Mutating a nanobody against ribosomal protein uS17

The surface this nanobody covers on small ribosomal subunit protein uS17 combines a largely hydrophobic strand near the C-terminus, a polar loop and several charged side chains. Every structure and outcome here is a computed prediction, and none comes from an assay.

Target: MTDKIRTLQGRVISDKMDKSITVAIERKVKHPIYGKIIKRTTKLHVHDENNECKAGDLVEIRECRPLSKTKSWTLVAVVEKA

Starting nanobody: QVQLVESGGGSVQAGGSLRLSCAASGYTSSINAMGWFRQAPGKEREGVAALLRYNGRAYYADSVKGRFTVSLDNAKNTVYLQMNSLKPEDTALYYCAAKKRASLNLQRPSYVDYWGQGTQVTVSA

Here is the predicted structure of the unmutated complex.
Amino acid sequence: MTDKIRTLQGRVISDKMDKSITVAIERKVKHPIYGKIIKRTTKLHVHDENNECKAGDLVEIRECRPLSKTKSWTLVAVVEKA
Amino acid sequence: QVQLVESGGGSVQAGGSLRLSCAASGYTSSINAMGWFRQAPGKEREGVAALLRYNGRAYYADSVKGRFTVSLDNAKNTVYLQMNSLKPEDTALYYCAAKKRASLNLQRPSYVDYWGQGTQVTVSA
């Protein structure tokens, strides 16, 4: 029923590039063979237009139209600062 | 330029409710996020609640979740803060905030573009 844009939460691991951050997204998934819960981490390049984020921040991000070949995510909120 | 005018502050007993209003005027088409910060004497200004104009998605400080509700009337360019179950710890000067960028940062007030003058909220035990 919902048509809301999905957001993800993750930790900023790099804020060294202008208007860009790298965010680590951690998920717990069930192992397809053994059934155990395992952790998977994905790193995403995220647009931060105003350079608001610092490494270590917990942020919320959303998918957006591609801003570059590697950047199709943008900042929604800084949830916790480092 | 944008002007923000708060109203609705006052004194109330613990457990009570207040509703703050903030009317924006001027070049309001430039505003994409609005919200509320507060500052108690001797403390840093902290984010309370904010929302994004384009979809109404709201964010709250942990200390106010479940008690406060932020809302926006786009036709009136007015943001509201409904404060329920007030505690003495909520006593502060409450500032309306507005931002050109459509991202929320309750953790870092330095990225707010426009501030109101503030309205006092006092909660007695």

Numbering runs sequentially along each chain, without an antibody scheme. At the start, the binder's CDR3 lies along target residues L75 to K81 and reaches the loop around target E52, while CDR2 meets target E60 and R62. Each step mutates the running best, initially the starting nanobody.

Step 1. N55->D/R101->L seems to hurt predicted binding severely. Binder N55, in CDR2, has no stable contact beforehand, while R101, in CDR3, rests against target E49. The variant cannot be placed reliably. Both mutations shift charge in the negative direction, which may suit this acidic surface poorly, but their effects cannot be separated.

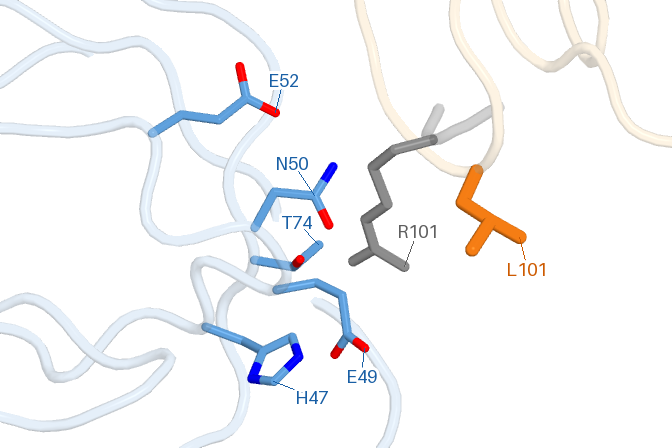
R101->L overlaid on the earlier pose near target E49, N50 and E52, with the old side chain gray, the new one orange and target residues blue. In every panel, a dashed line is a polar contact in that particular model; the text counts only contacts that most of the models share.

Step 2. With L104->N/Y111->D, the binder likely ranks far below the running best in predicted binding. In CDR3, L104 pairs its backbone with target V76 and V78 and leans on A77, while Y111 hydrogen-bonds to the target N51 backbone and lies against E52. No convincing pose remains. A polar amide beside a hydrophobic strand and an acid beside a glutamate are both plausible causes.

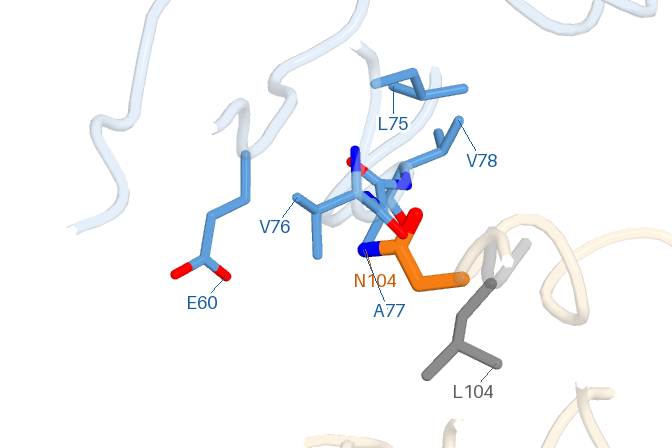
L104->N overlaid on the earlier pose beside target V76, A77 and V78.

Step 3. If the binder takes on R101->L/L104->V, its predicted engagement with the target is greatly enhanced. Binder L101 touches target N50 as well as E49. V104 gives up the A77 contact but keeps both backbone pairings, and valine's preference for extended backbones may steady them. Binder S103 also gains contact with target V76, and Y111 with target N51. Neither mutation can be credited alone, and both are carried forward.

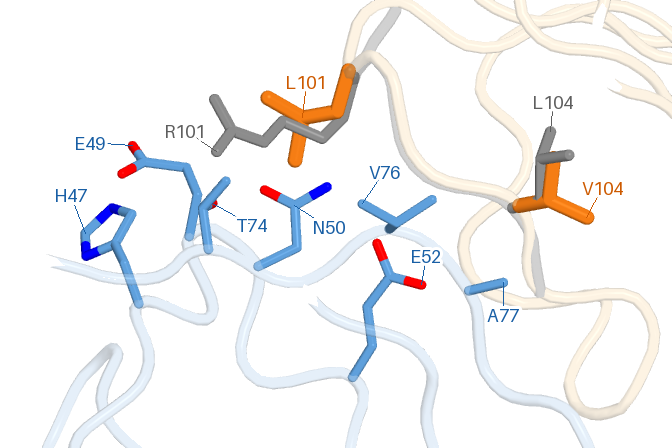
R101->L/L104->V with target E49, N50, V76 and A77.

Step 4. Y59->E appears very harmful to predicted binding. Binder Y59, in CDR2, hydrogen-bonds to target E60 and sits against E60 and A77. With glutamate, the model finds no dependable pose, probably because a ring and its hydrogen-bond donor give way to a charge that repels E60.

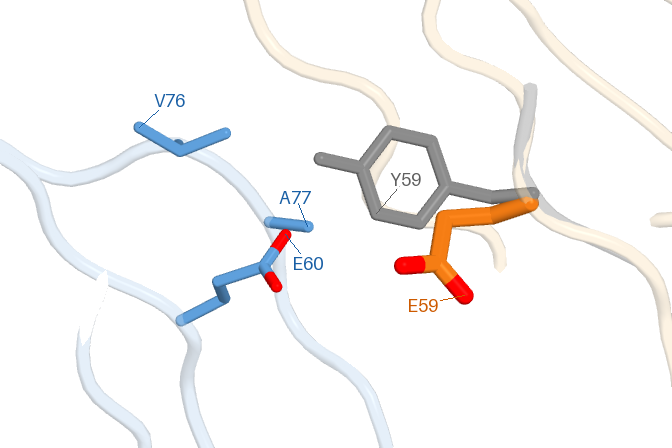
Y59->E overlaid on the earlier pose near target E60, V76 and A77.

Step 5. With L52->Y/V104->S, the binder is predicted to fall far below the running best. Binder L52, in CDR2, only grazes target V76, while V104 supplies the backbone pairing. The variant's placement is uncertain. Tyrosine may crowd the interface, or serine may hold the paired backbone less firmly than valine.

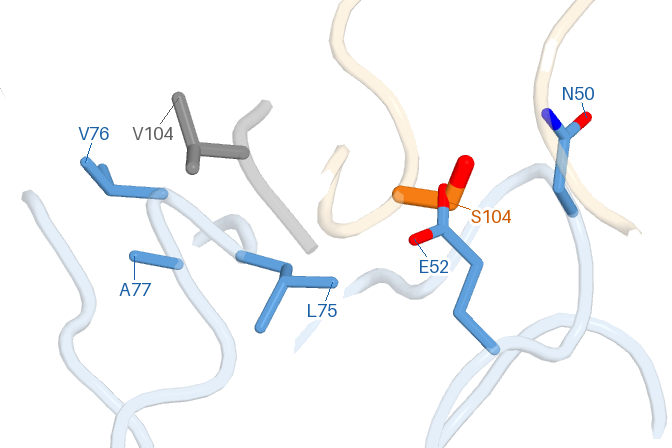
V104->S overlaid on the earlier pose beside target L75, V76 and A77.

Step 6. If the binder takes on K99->R/L101->V, its modelled engagement improves. In CDR3, R99 retains the salt bridge to target E52, and V101 still touches target E49 and N50. Binder Y111 loses its contacts with target N51, so the contacts do not explain the gain. Arginine's broader charged group may suit E52, though that mutation is not isolated. The pair joins the running best.

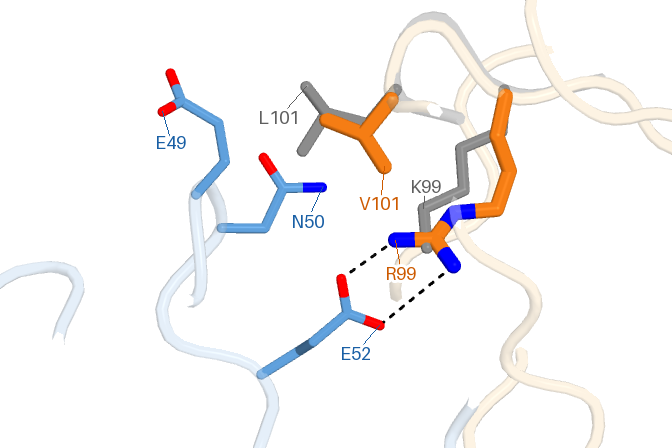
K99->R/L101->V with target E49, N50 and E52.

Step 7. S103->K seems to hurt predicted binding. Binder S103 nestles against target L75 and V76, whereas lysine instead hydrogen-bonds to the L75 backbone. Binder V104 gains contact with target A77 and L106 pairs with the V78 backbone, but V101 leaves target E49, and framework D62 approaches the like charge of target E80. A long, charged side chain probably fits this hydrophobic spot poorly.

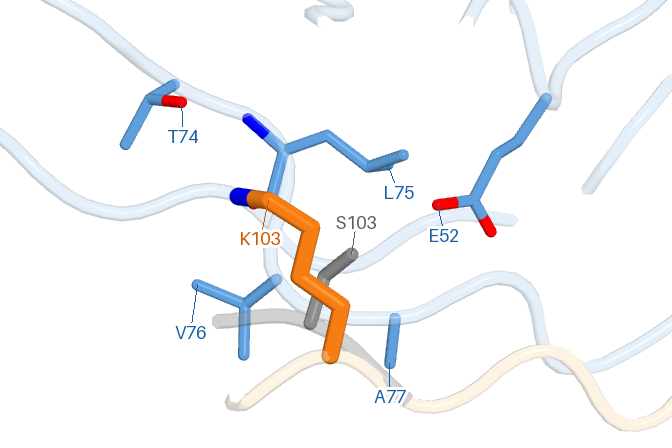
S103->K near target L75, V76 and A77.

Step 8. With N105->L, the binder likely ranks far beneath the running best in computed binding. Binder N105 links two parts of the site, hydrogen-bonding to target E52 while resting on V78. Leucine leaves the pose in doubt. Although similar in size, its side chain cannot donate a hydrogen bond, which suggests that the polar link matters.

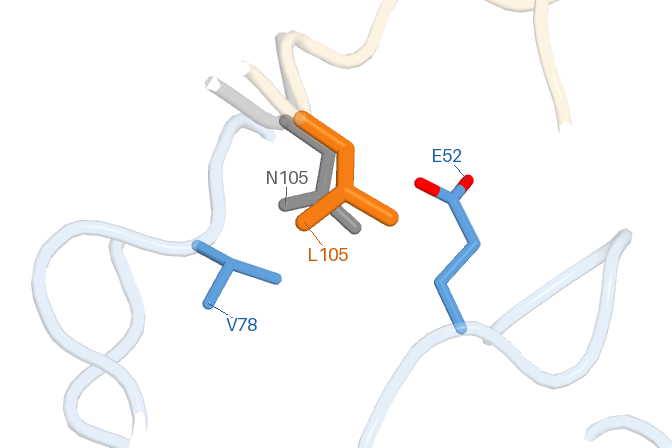
N105->L with target E52 and V78.

Step 9. If the binder takes on Y111->Q, its predicted engagement is roughly preserved. Glutamine lies against target E52 just as tyrosine does, so an aromatic ring seems unnecessary for this contact. The running best keeps Y111.

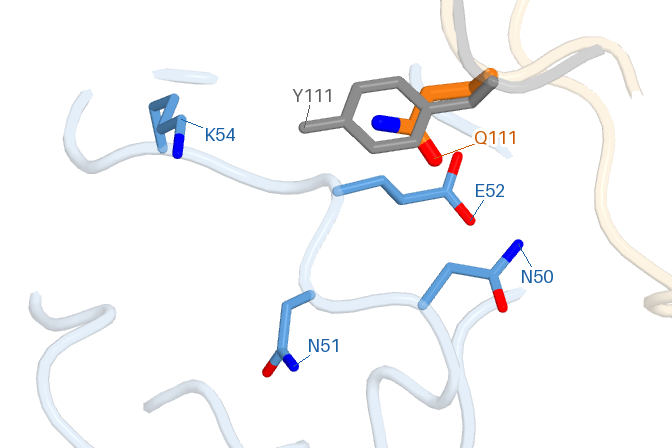
Y111->Q near target N50, N51 and E52.

Step 10. R99->G/Q107->R looks highly damaging to predicted binding. Binder R99 provides the salt bridge to target E52, while Q107, in CDR3, lies along target V78 to K81 and hydrogen-bonds to the V79 backbone. No reliable pose emerges. Glycine cannot form the bridge, and arginine may fit badly near target K81, so either could be responsible.

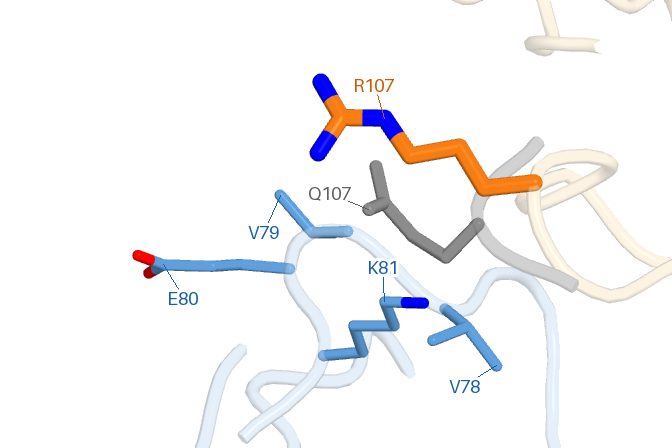
Q107->R overlaid on the earlier pose beside target V78, V79, E80 and K81.

Step 11. With R99->Y, the binder is expected to bind far less well than the running best. The salt bridge to target E52 disappears, and tyrosine finds no lasting partner. Binder S103 picks up a hydrogen bond to target E52, and binder L52 and V104 settle against target V76 and A77, respectively. These additions apparently cannot replace the charge pair.

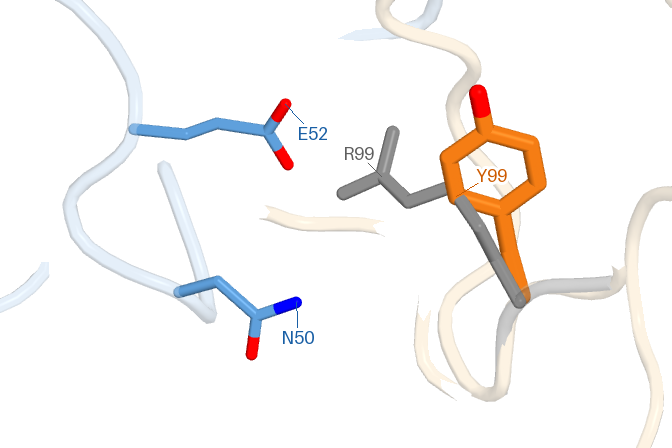
R99->Y with target N50 and E52.

Step 12. If the binder takes on Y59->N/V104->Y, its predicted engagement is severely impaired. Binder Y59's hydrogen bond to target E60 and V104's backbone pairing are both at stake, and the variant has no trustworthy placement. Asparagine may be too short to reach E60, and tyrosine may be too bulky beside the strand.

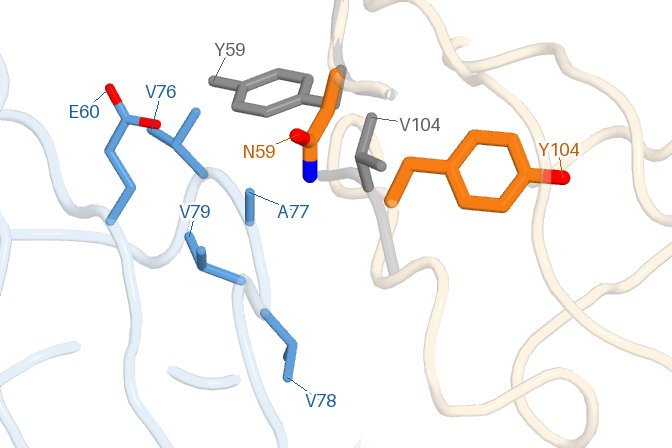
Y59->N/V104->Y overlaid on the earlier pose near target E60, V76, A77 and V78.

Step 13. S103->V seems to help predicted binding. Valine touches the same target residues as serine, L75 and V76, but offers them a compact hydrocarbon surface in place of a hydroxyl. A better hydrophobic match would explain this result and also fits the setback with lysine. V103 is carried forward.

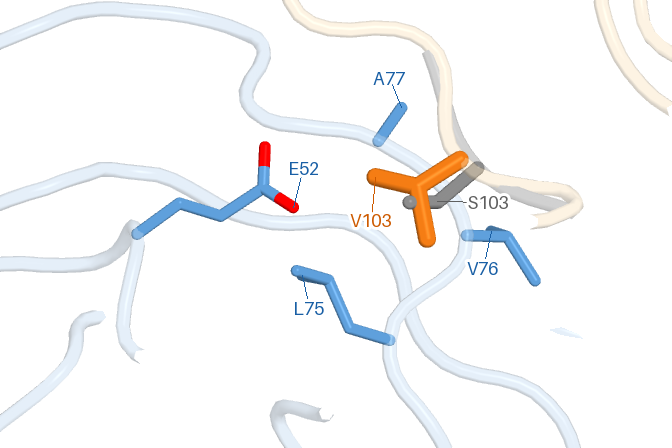
S103->V near target L75, V76 and A77.

Step 14. With N105->L/Q107->D, the binder likely sits far below the running best in predicted binding. The mutations replace the amides that hydrogen-bond to target E52 and the V79 backbone, and the pose becomes uncertain. Aspartate could repel target E80, but N105->L is already very costly alone, so this step says little about position 107.

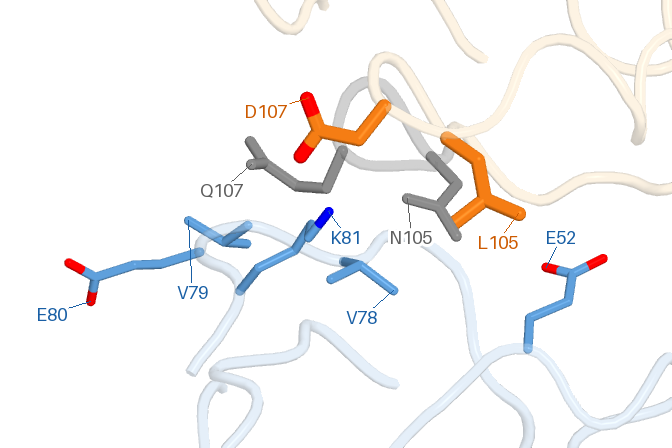
N105->L/Q107->D with target E52, V78, V79 and E80.

Step 15. If the binder takes on A102->I/Y111->S, its modelled engagement drops sharply. In CDR3, A102 only brushes target L75 and V76, and isoleucine adds just a faint touch on target R62. Binder Y111 rests against target N50 and E52, while serine scarcely reaches E52. Since glutamine is tolerated there, serine may simply be too short, though isoleucine's bulk could also contribute.

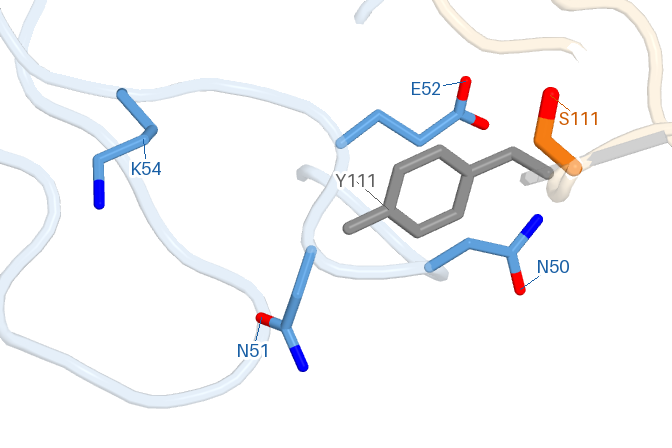
Y111->S near target N50, N51 and E52.

Step 16. Q107->M seems to weaken predicted binding greatly. Binder Q107 lies against target V78, E80 and K81 and hydrogen-bonds to the V79 backbone. With methionine, no credible pose is found. It has similar reach but lacks the amide, which points to hydrogen bonding as an important part of this position's role.

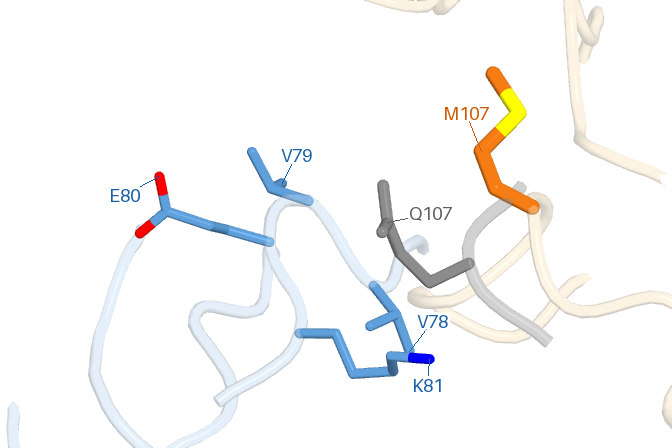
Q107->M overlaid on the earlier pose beside target V78, V79, E80 and K81.

The best design overall comes from step 13 and carries K99->R/R101->V/S103->V/L104->V. It is predicted to bind far better than the start, with a confidently modelled interface.

Final nanobody: QVQLVESGGGSVQAGGSLRLSCAASGYTSSINAMGWFRQAPGKEREGVAALLRYNGRAYYADSVKGRFTVSLDNAKNTVYLQMNSLKPEDTALYYCAARKVAVVNLQRPSYVDYWGQGTQVTVSA

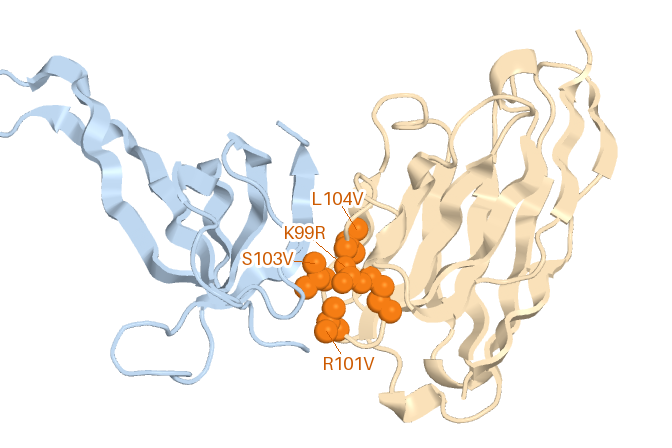
The final complex, with the target pale blue, the binder pale orange and side chains that differ from the start as orange spheres.

Against this target, the predictions favor compact hydrophobic side chains in CDR3. Binder V103 covers target L75 and V76, V104 pairs its backbone with target V76 and V78, and V101 touches target E49. Of these, only V103 is tested alone.

They also favor keeping the surrounding polar anchors: a positive charge at binder 99 for target E52, asparagine at 105 for the same glutamate, glutamine at 107 for the target V79 backbone, and tyrosine at 59 for target E60. Position 111 accepts tyrosine or glutamine. Binder Y54, R57 and R108 engage target R62, E60 and D57, respectively, but are never varied.

The predictions argue against an acid facing target E60, lysine at binder 103, loss of the charge at 99, and nonpolar replacements for the amides at 105 and 107. Polar or aromatic residues at 104 also warrant caution, although that evidence comes only from paired mutations.